# Fitting a nanobody to a THIF-type NAD/FAD binding fold

A binder pays for every polar group it strips of water, unless it supplies a new partner. Our target, a THIF-type NAD/FAD binding fold domain-containing protein from Opisthokonta, poses that problem across a patch of strand, helices and loops, where backbone groups lie among greasy and charged side chains. All structures and binding outcomes here are computed, not measured.

Target sequence: MKRMQSSNVLVSGLRGLGVEIAKNVILGGVKSVTLHDQGQAEWRDLSSQFYLREEDLGKNRAEVSQTRLAELNSYVPVVAYTEALTDDYLTPFQVGYKLHYPSTPIPG

Starting nanobody: QVQLVESGGGSVQAGGSLRLSCAASGQTGEILKMGWFRQAPGKEREGVAALLLTDGSTYYADSVKGRFTVSLDNAKNTVYLQMNSLKPEDTALYYCAALVLHKLGGNSYELKRYWGQGTQVTVSA

A model of the two together, with the target as the first chain:
Amino acid sequence: MKRMQSSNVLVSGLRGLGVEIAKNVILGGVKSVTLHDQGQAEWRDLSSQFYLREEDLGKNRAEVSQTRLAELNSYVPVVAYTEALTDDYLTPFQVGYKLHYPSTPIPG
Amino acid sequence: QVQLVESGGGSVQAGGSLRLSCAASGQTGEILKMGWFRQAPGKEREGVAALLLTDGSTYYADSVKGRFTVSLDNAKNTVYLQMNSLKPEDTALYYCAALVLHKLGGNSYELKRYWGQGTQVTVSA
């Protein structure tokens, strides 16, 4: 099994589940974590994410999460990335968590 | 801060070759990846080729595999795109891109992508 300390981890989609994954891998002592999100914190995020505060509304979710998550383990680099992902930018990461938060499943 | 300057574009007949260059300057962080994108009229910008500086890995769009080669001159922070067996459908504005890691303080970092101005490649039938 690959040791967590040697993994560069990508977490894309920093809503409730993404933040919990990032917290767990950071506390587990991974080599680094990259937090990716193109979206802004919204009112509905406040009710589902205990790291998020009213003052964060309108700010990029990855940047806001970086502020809180970087404090959990000073030995783990926490990287914020707010631009579009392309498949060619996933290569530096050994483990990737790309999360999608759809509102409704698409028929067919 | 990071500036990318492309050169080498131009017009060529189908089957011909061109070599694009992209020099990076003004670096205040660590370049992790450099590569090329292109945008043809009426199309979205697409990735063409990239090189990961950490281990030398290269990546190519299926449409250019076997015809294009990306390479790096580490000493000059310059990436090259050798384009052989050019086709009219390769006509596009070609952009250099770099993915750069910036330290923000403590254990916090920012990853940013930088773009050049683009260089035109036109391939005649």
């Amino acid at each position: 099994m690959k040791r967590m300390q040697s993994s560069n981890v990508l977490v894309s989609g920093l809503r409730g589940l993404g933040v919990e994954i990032a917290k767990n891998v950071i506390l587990g002592g991974v080599k680094s974590v990259t937090l990716h999100d193109q979206g802004q914190a919204e009112w509905r995020d406040l009710s589902s994410q205990f790291y998020l505060r009213e003052e964060d509304l309108g700010k990029n979710r990855a940047e806001v999460s970086q502020t809180r998550l970087a404090e959990l383990n000073s030995y783990v680099p926490v990287v914020a990335y707010t631009e579009a992902l392309t498949d060619d930018y996933l290569t530096p990461f050994q483990v990737g968590y790309k999360l999608h938060y759809p509102s409704t499943p698409i028929p067919g | 801060q990071v500036q990318l300057v492309e050169s080498g574009g131009g017009s060529v007949q189908a089957g011909g070759s061109l070599r694009l260059s992209c020099a990076a300057s003004g670096q205040t962080g660590e370049i992790l990846k450099m590569g090329w994108f292109r945008q043809a009229p009426g199309k979205e910008r697409e990735g063409v080729a990239a090189l990961l500086l950490t281990d030398g890995s290269t990546y190519y769009a299926d449409s250019v595999k076997g015809r294009f080669t990306v390479s790096l001159d580490n000493a000059k922070n310059t990436v090259y795109l050798q384009m052989n067996s050019l086709k009219p459908e390769d006509t596009a504005l070609y952009y250099c891109a770099a993915l750069v890691l910036h330290k923000l303080g403590g254990n916090s970092y920012e990853l940013k992508r930088y773009w050049g101005q683009g260089t035109q490649v036109t391939v005649s039938a």

Numbering is sequential along each chain, with no antibody scheme. The binder's CDR3 pairs with the target's strand at Val78 and Ala80. Each mutant is built on, and compared with, the running best, initially this starting design.

## 1. p.Asn107Val/p.Leu111Arg

If you make p.Asn107Val/p.Leu111Arg, predicted binding goes down sharply. The binder's Asn107 hydrogen-bonds to the backbone of target Ala70, Asn73 and Val76, which valine's side chain cannot do. Arginine brings charge where the binder's Leu111 rests against target Tyr81. No reliable pose emerges, and either replacement could be responsible.

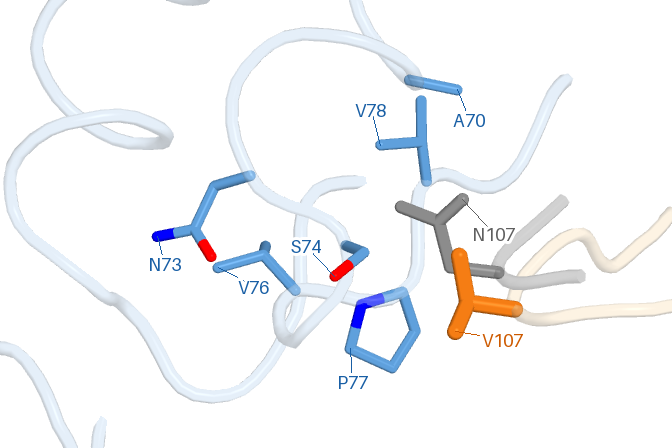
Here p.Asn107Val is overlaid on the earlier pose near target Ala70, Asn73 and Val76, with the old side chain gray, the new orange and target residues blue. Only one of the repeated predictions is pictured each time, with dashes for its possible hydrogen bonds; the text counts only contacts that most of the models share.

## 2. p.Asn107Met/p.Arg113Lys

The predicted verdict on p.Asn107Met/p.Arg113Lys is strongly unfavorable. Methionine also lacks asparagine's hydrogen-bonding amide, while lysine displaces a CDR3 arginine that bonds to target Tyr81. The binding geometry is too uncertain to apportion blame.

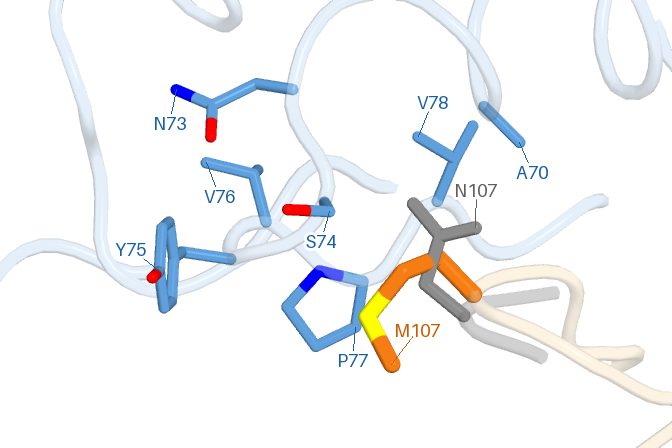
The p.Asn107Met replacement beside target Ala70, Asn73 and Val76.

## 3. p.Leu52Arg/p.Arg113Lys

The p.Leu52Arg/p.Arg113Lys form is predicted to grip more tightly, and becomes the running best. The binder's Lys113 keeps its backbone bond to target Glu83 and trades the Tyr81 bond for a salt bridge with Asp88, a hydrogen bond to Thr86 and packing against Leu90. CDR2 position 52 has no consistent contact before or after. Lysine looks the likelier contributor, though it isn't isolated, and its success here points to methionine as mutant 2's problem.

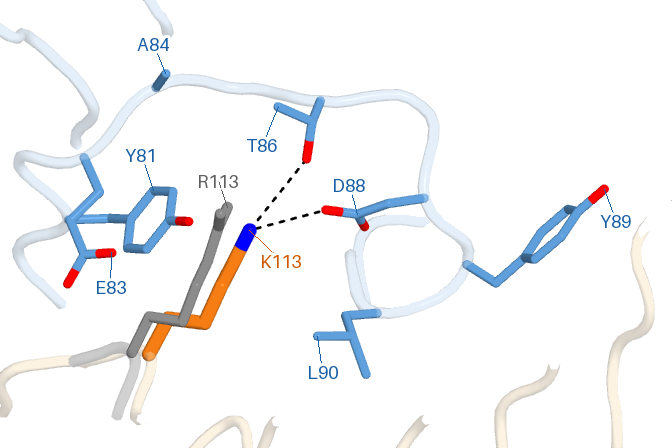
The p.Arg113Lys replacement among target Tyr81, Thr86, Asp88 and Leu90.

## 4. p.Tyr109Met/p.Lys113Asn

With p.Tyr109Met/p.Lys113Asn, predicted binding falls steeply. The binder's Tyr109 lies against target Pro77 and Val79, where methionine offers no flat ring. Short, neutral asparagine cannot form a salt bridge with target Asp88. Both losses may matter, but there is no dependable pose to inspect.

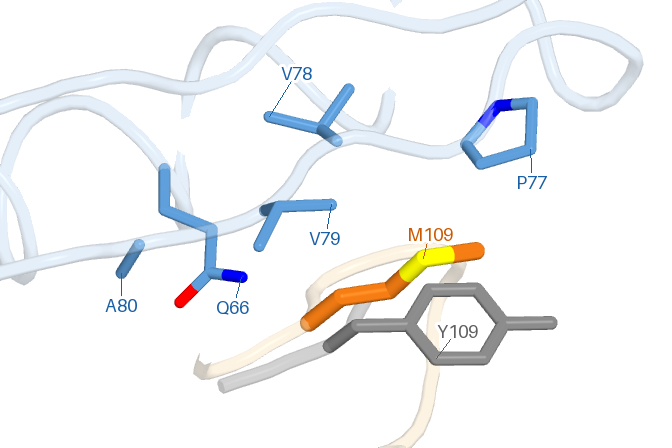
The p.Tyr109Met replacement overlaid on the earlier pose, near target Pro77 and Val79.

## 5. p.Lys33Leu/p.Lys113His

For p.Lys33Leu/p.Lys113His, the computed call is strongly unfavorable. In the running best, CDR1's Lys33 hydrogen-bonds to the backbone of target Tyr89 and Thr91, which leucine's side chain cannot. Histidine, shorter than lysine and mostly neutral, is probably a poor partner for target Asp88. Again, the complex cannot be placed with confidence.

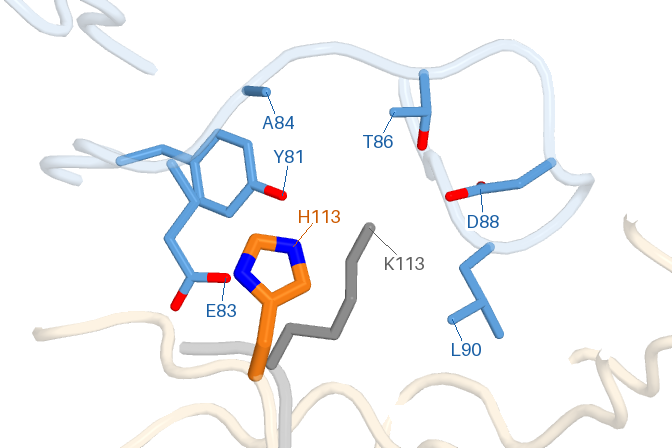
The p.Lys113His replacement overlaid on the earlier pose, near target Thr86 and Asp88.

## 6. p.Lys33Ala/p.Glu110Lys

The p.Lys33Ala/p.Glu110Lys form has a tighter predicted grip and takes over as the running best. The binder's Glu110 only grazes the target strand, whereas Lys110 forms a salt bridge with target Glu63. Ala33 gives up lysine's hydrogen bonds and just brushes target Leu90, whose backbone now bonds to the binder's Lys113. Charge matching is a plausible explanation, though the replacements share the result. Lys33's bonds are evidently dispensable here.

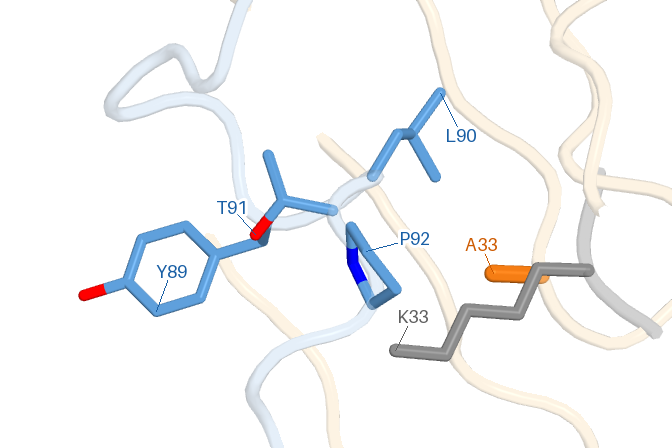
The p.Lys33Ala replacement beside target Tyr89, Leu90, Thr91 and Pro92.

## 7. p.Leu32Ile/p.Asn107Trp

Make p.Leu32Ile/p.Asn107Trp and expected binding drops a long way. The binder's Ile32 gains contact with target Pro92. Its Trp107 packs against target Ser74 and Pro77 and bonds to the Ser74 backbone, but loses the bonds to Ala70, Asn73 and Val76. Together with the valine and methionine mutants, this suggests that the loop wants a compact amide.

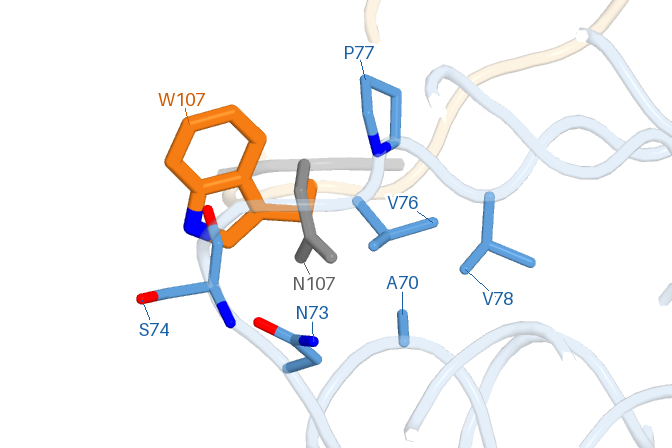
The p.Asn107Trp replacement near target Ala70, Ser74, Val76 and Pro77.

## 8. p.Leu32Ala/p.Ala50Glu

The prediction for p.Leu32Ala/p.Ala50Glu is unfavorable. The binder's Ala32 only skims target Pro92. In CDR2, Glu50 reaches further than alanine, packing on target Leu90 and bonding to the Thr91 backbone. However, the pose shifts and the binder's Lys113 loses its salt bridge to target Asp88, a loss that may outweigh the new contacts.

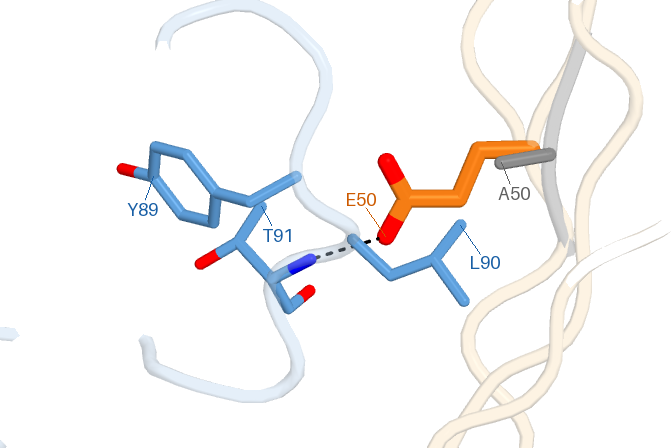
The p.Ala50Glu replacement near target Leu90 and Thr91, with the old binder overlaid on the new pose.

## 9. p.Thr54Ser

The p.Thr54Ser form is modelled to hold on more tightly, making it the running best. This CDR2 position hardly meets the target, brushing Gly96 as threonine and Tyr97 as serine. The gains come elsewhere: the binder's Leu32 settles against target Gln94 and Val95, and its Arg52 against Tyr97. Removing a methyl group may let the loops sit closer.

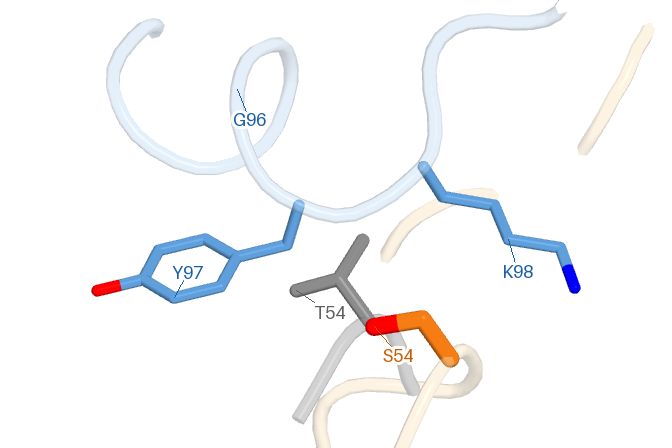
The p.Thr54Ser replacement beside target Gly96, Tyr97 and Lys98.

## 10. p.Ser57Asn/p.Lys110Ile

If you make p.Ser57Asn/p.Lys110Ile, predicted binding goes down. The binder's Ile110 touches target Glu63 and Ala80 but cannot keep the salt bridge, and its Asn57 loses serine's faint contact with target Tyr89. The pose shifts, and packing on target Gln94 thins. As in mutant 6, the result fits a preference for positive charge opposite Glu63.

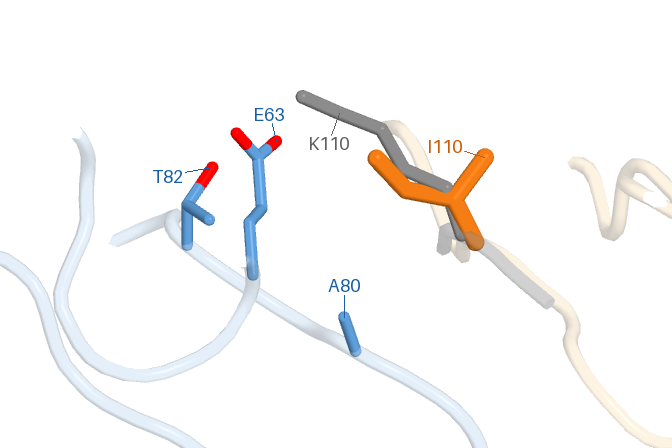
The p.Lys110Ile replacement near target Glu63, Ala80 and Thr82.

## 11. p.Leu101Tyr/p.Tyr109Leu

The computed effect of p.Leu101Tyr/p.Tyr109Leu is unfavorable. The binder's Leu109 keeps the backbone pairing, and both new side chains still touch target Val79. Yet both positions lose target Leu99, and the binder's Arg52 leaves target Tyr97. The original arrangement seems to fill this hydrophobic surface better.

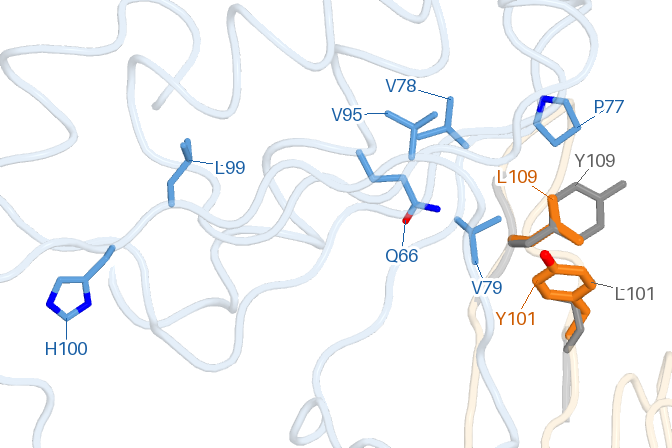
The p.Leu101Tyr/p.Tyr109Leu replacements around target Pro77, Val79 and Leu99.

## 12. p.Leu104Phe/p.Ser108Asn

The p.Leu104Phe/p.Ser108Asn form has a much weaker predicted grip. The binder's Asn108 packs against target Gln66 as serine does, and its Phe104 loses only a glancing contact with that residue. Some distant packing on target Leu90, Gln94 and Tyr97 disappears, but the local contacts don't explain so large a drop.

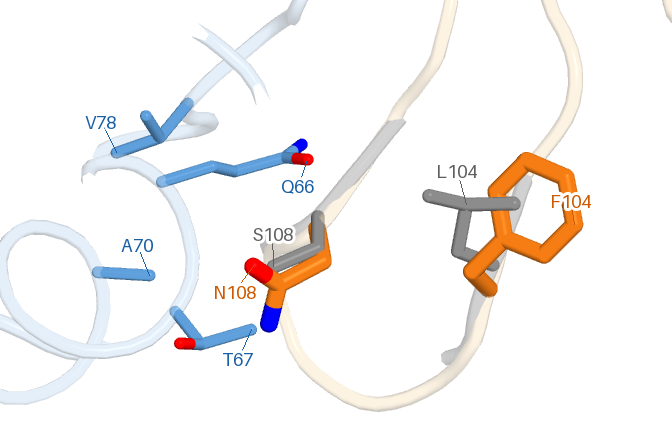
The p.Leu104Phe/p.Ser108Asn replacements near target Gln66, Thr67 and Ala70.

## 13. p.Leu111Asn

With p.Leu111Asn, modelled binding declines. The binder's Leu111 nestles among target Tyr81, Pro92 and Val95. Asparagine keeps the backbone bond to target Ala80 and picks up Val79, but loses Val95, as does the binder's Leu32. Burying a polar amide among these greasy neighbours probably costs more than it returns.

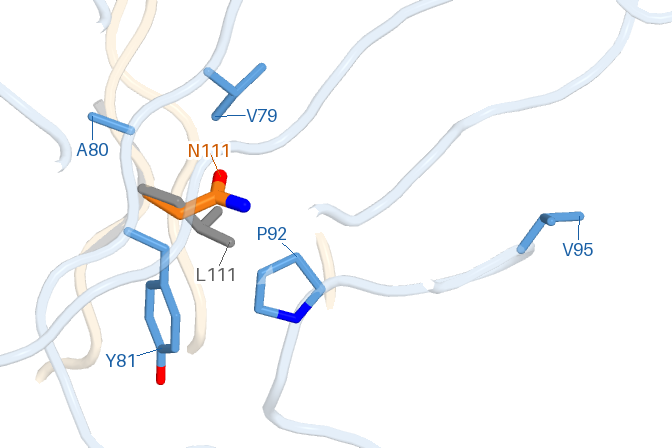
The p.Leu111Asn replacement among target Val79, Tyr81, Pro92 and Val95.

## 14. p.Tyr109Pro

The forecast for p.Tyr109Pro is strongly unfavorable. Proline has no backbone NH to donate, and the bonds to target Val78 and Gln66 vanish, along with packing on target Pro77 and Leu99. The pose shifts, and the binder's Asn107 lets go of target Ala70. Since the leucine mutant keeps those backbone bonds and suffers less, strand pairing probably matters alongside the ring.

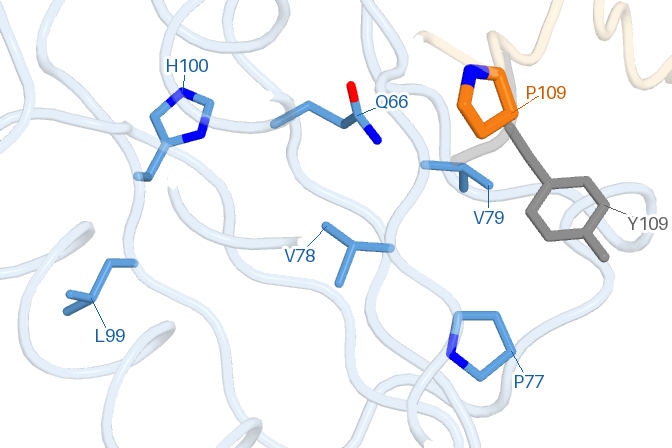
The p.Tyr109Pro replacement beside target Gln66, Pro77, Val78 and Val79.

## 15. p.Leu111Ser

The p.Leu111Ser form is expected to grip less tightly. Serine retains the backbone bond to target Ala80 but none of leucine's packing against Tyr81, Pro92 and Val95. As with asparagine, backbone pairing alone appears not to make up for the missing hydrophobic side chain.

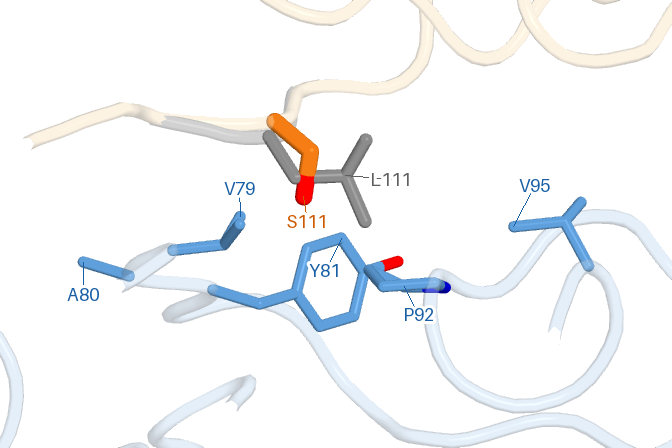
The p.Leu111Ser replacement facing target Tyr81, Pro92 and Val95.

## 16. p.Ala33Phe

Make p.Ala33Phe and predicted binding weakens. In the running best, the binder's Ala33 fits against target Leu90 and Gln94. Phenylalanine meets Val95 instead, the pose shifts, and the binder's Leu32 and Arg52 lose their hold on target Gln94, Val95 and Tyr97. The ring is probably too bulky here.

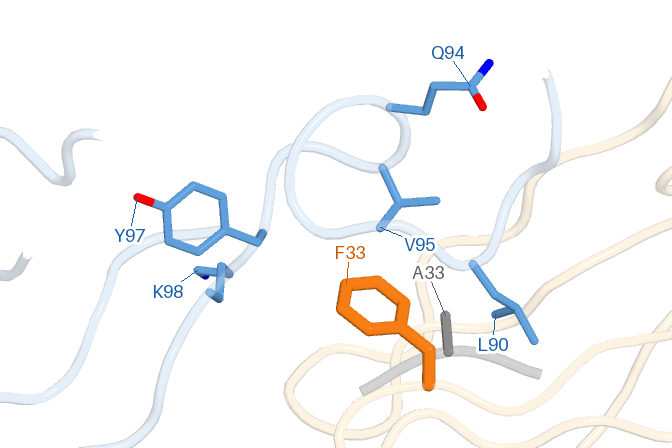
The p.Ala33Phe replacement near target Leu90, Gln94 and Val95.

## What this target wants

The best design overall is mutant 9, carrying p.Lys33Ala/p.Leu52Arg/p.Thr54Ser/p.Glu110Lys/p.Arg113Lys. It has a confidently modelled interface and far better predicted binding than the start.

Final sequence: QVQLVESGGGSVQAGGSLRLSCAASGQTGEILAMGWFRQAPGKEREGVAALRLSDGSTYYADSVKGRFTVSLDNAKNTVYLQMNSLKPEDTALYYCAALVLHKLGGNSYKLKKYWGQGTQVTVSA

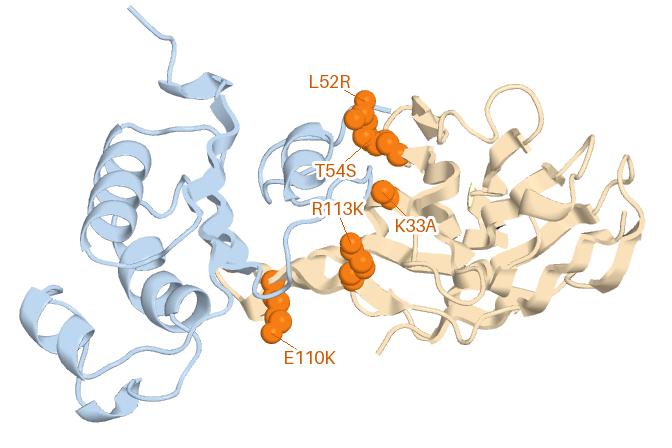
The final complex, with the target pale blue, the binder pale orange and side chains that differ from the start as orange spheres.

The predictions favor a CDR3 paired with the target's strand at Val78 and Ala80. Along it, they favor an asparagine at binder position 107 for the target's loop backbone, a tyrosine at 109 over target Pro77, Val79 and Leu99, and a hydrophobic leucine at 111 against target Tyr81, Pro92 and Val95. Lysines at 110 and 113 answer the target's Glu63 and Asp88.

In CDR1 and CDR2, they favor small residues at 33 and 54, which seem to let the binder's Leu32 and Arg52 reach target Gln94, Val95 and Tyr97.

They disfavor proline at 109, small polar residues at 111 and a bulky ring at 33. Hydrophobic residues at 107 and the loss of either salt bridge also look worth avoiding, although that evidence comes only from paired replacements.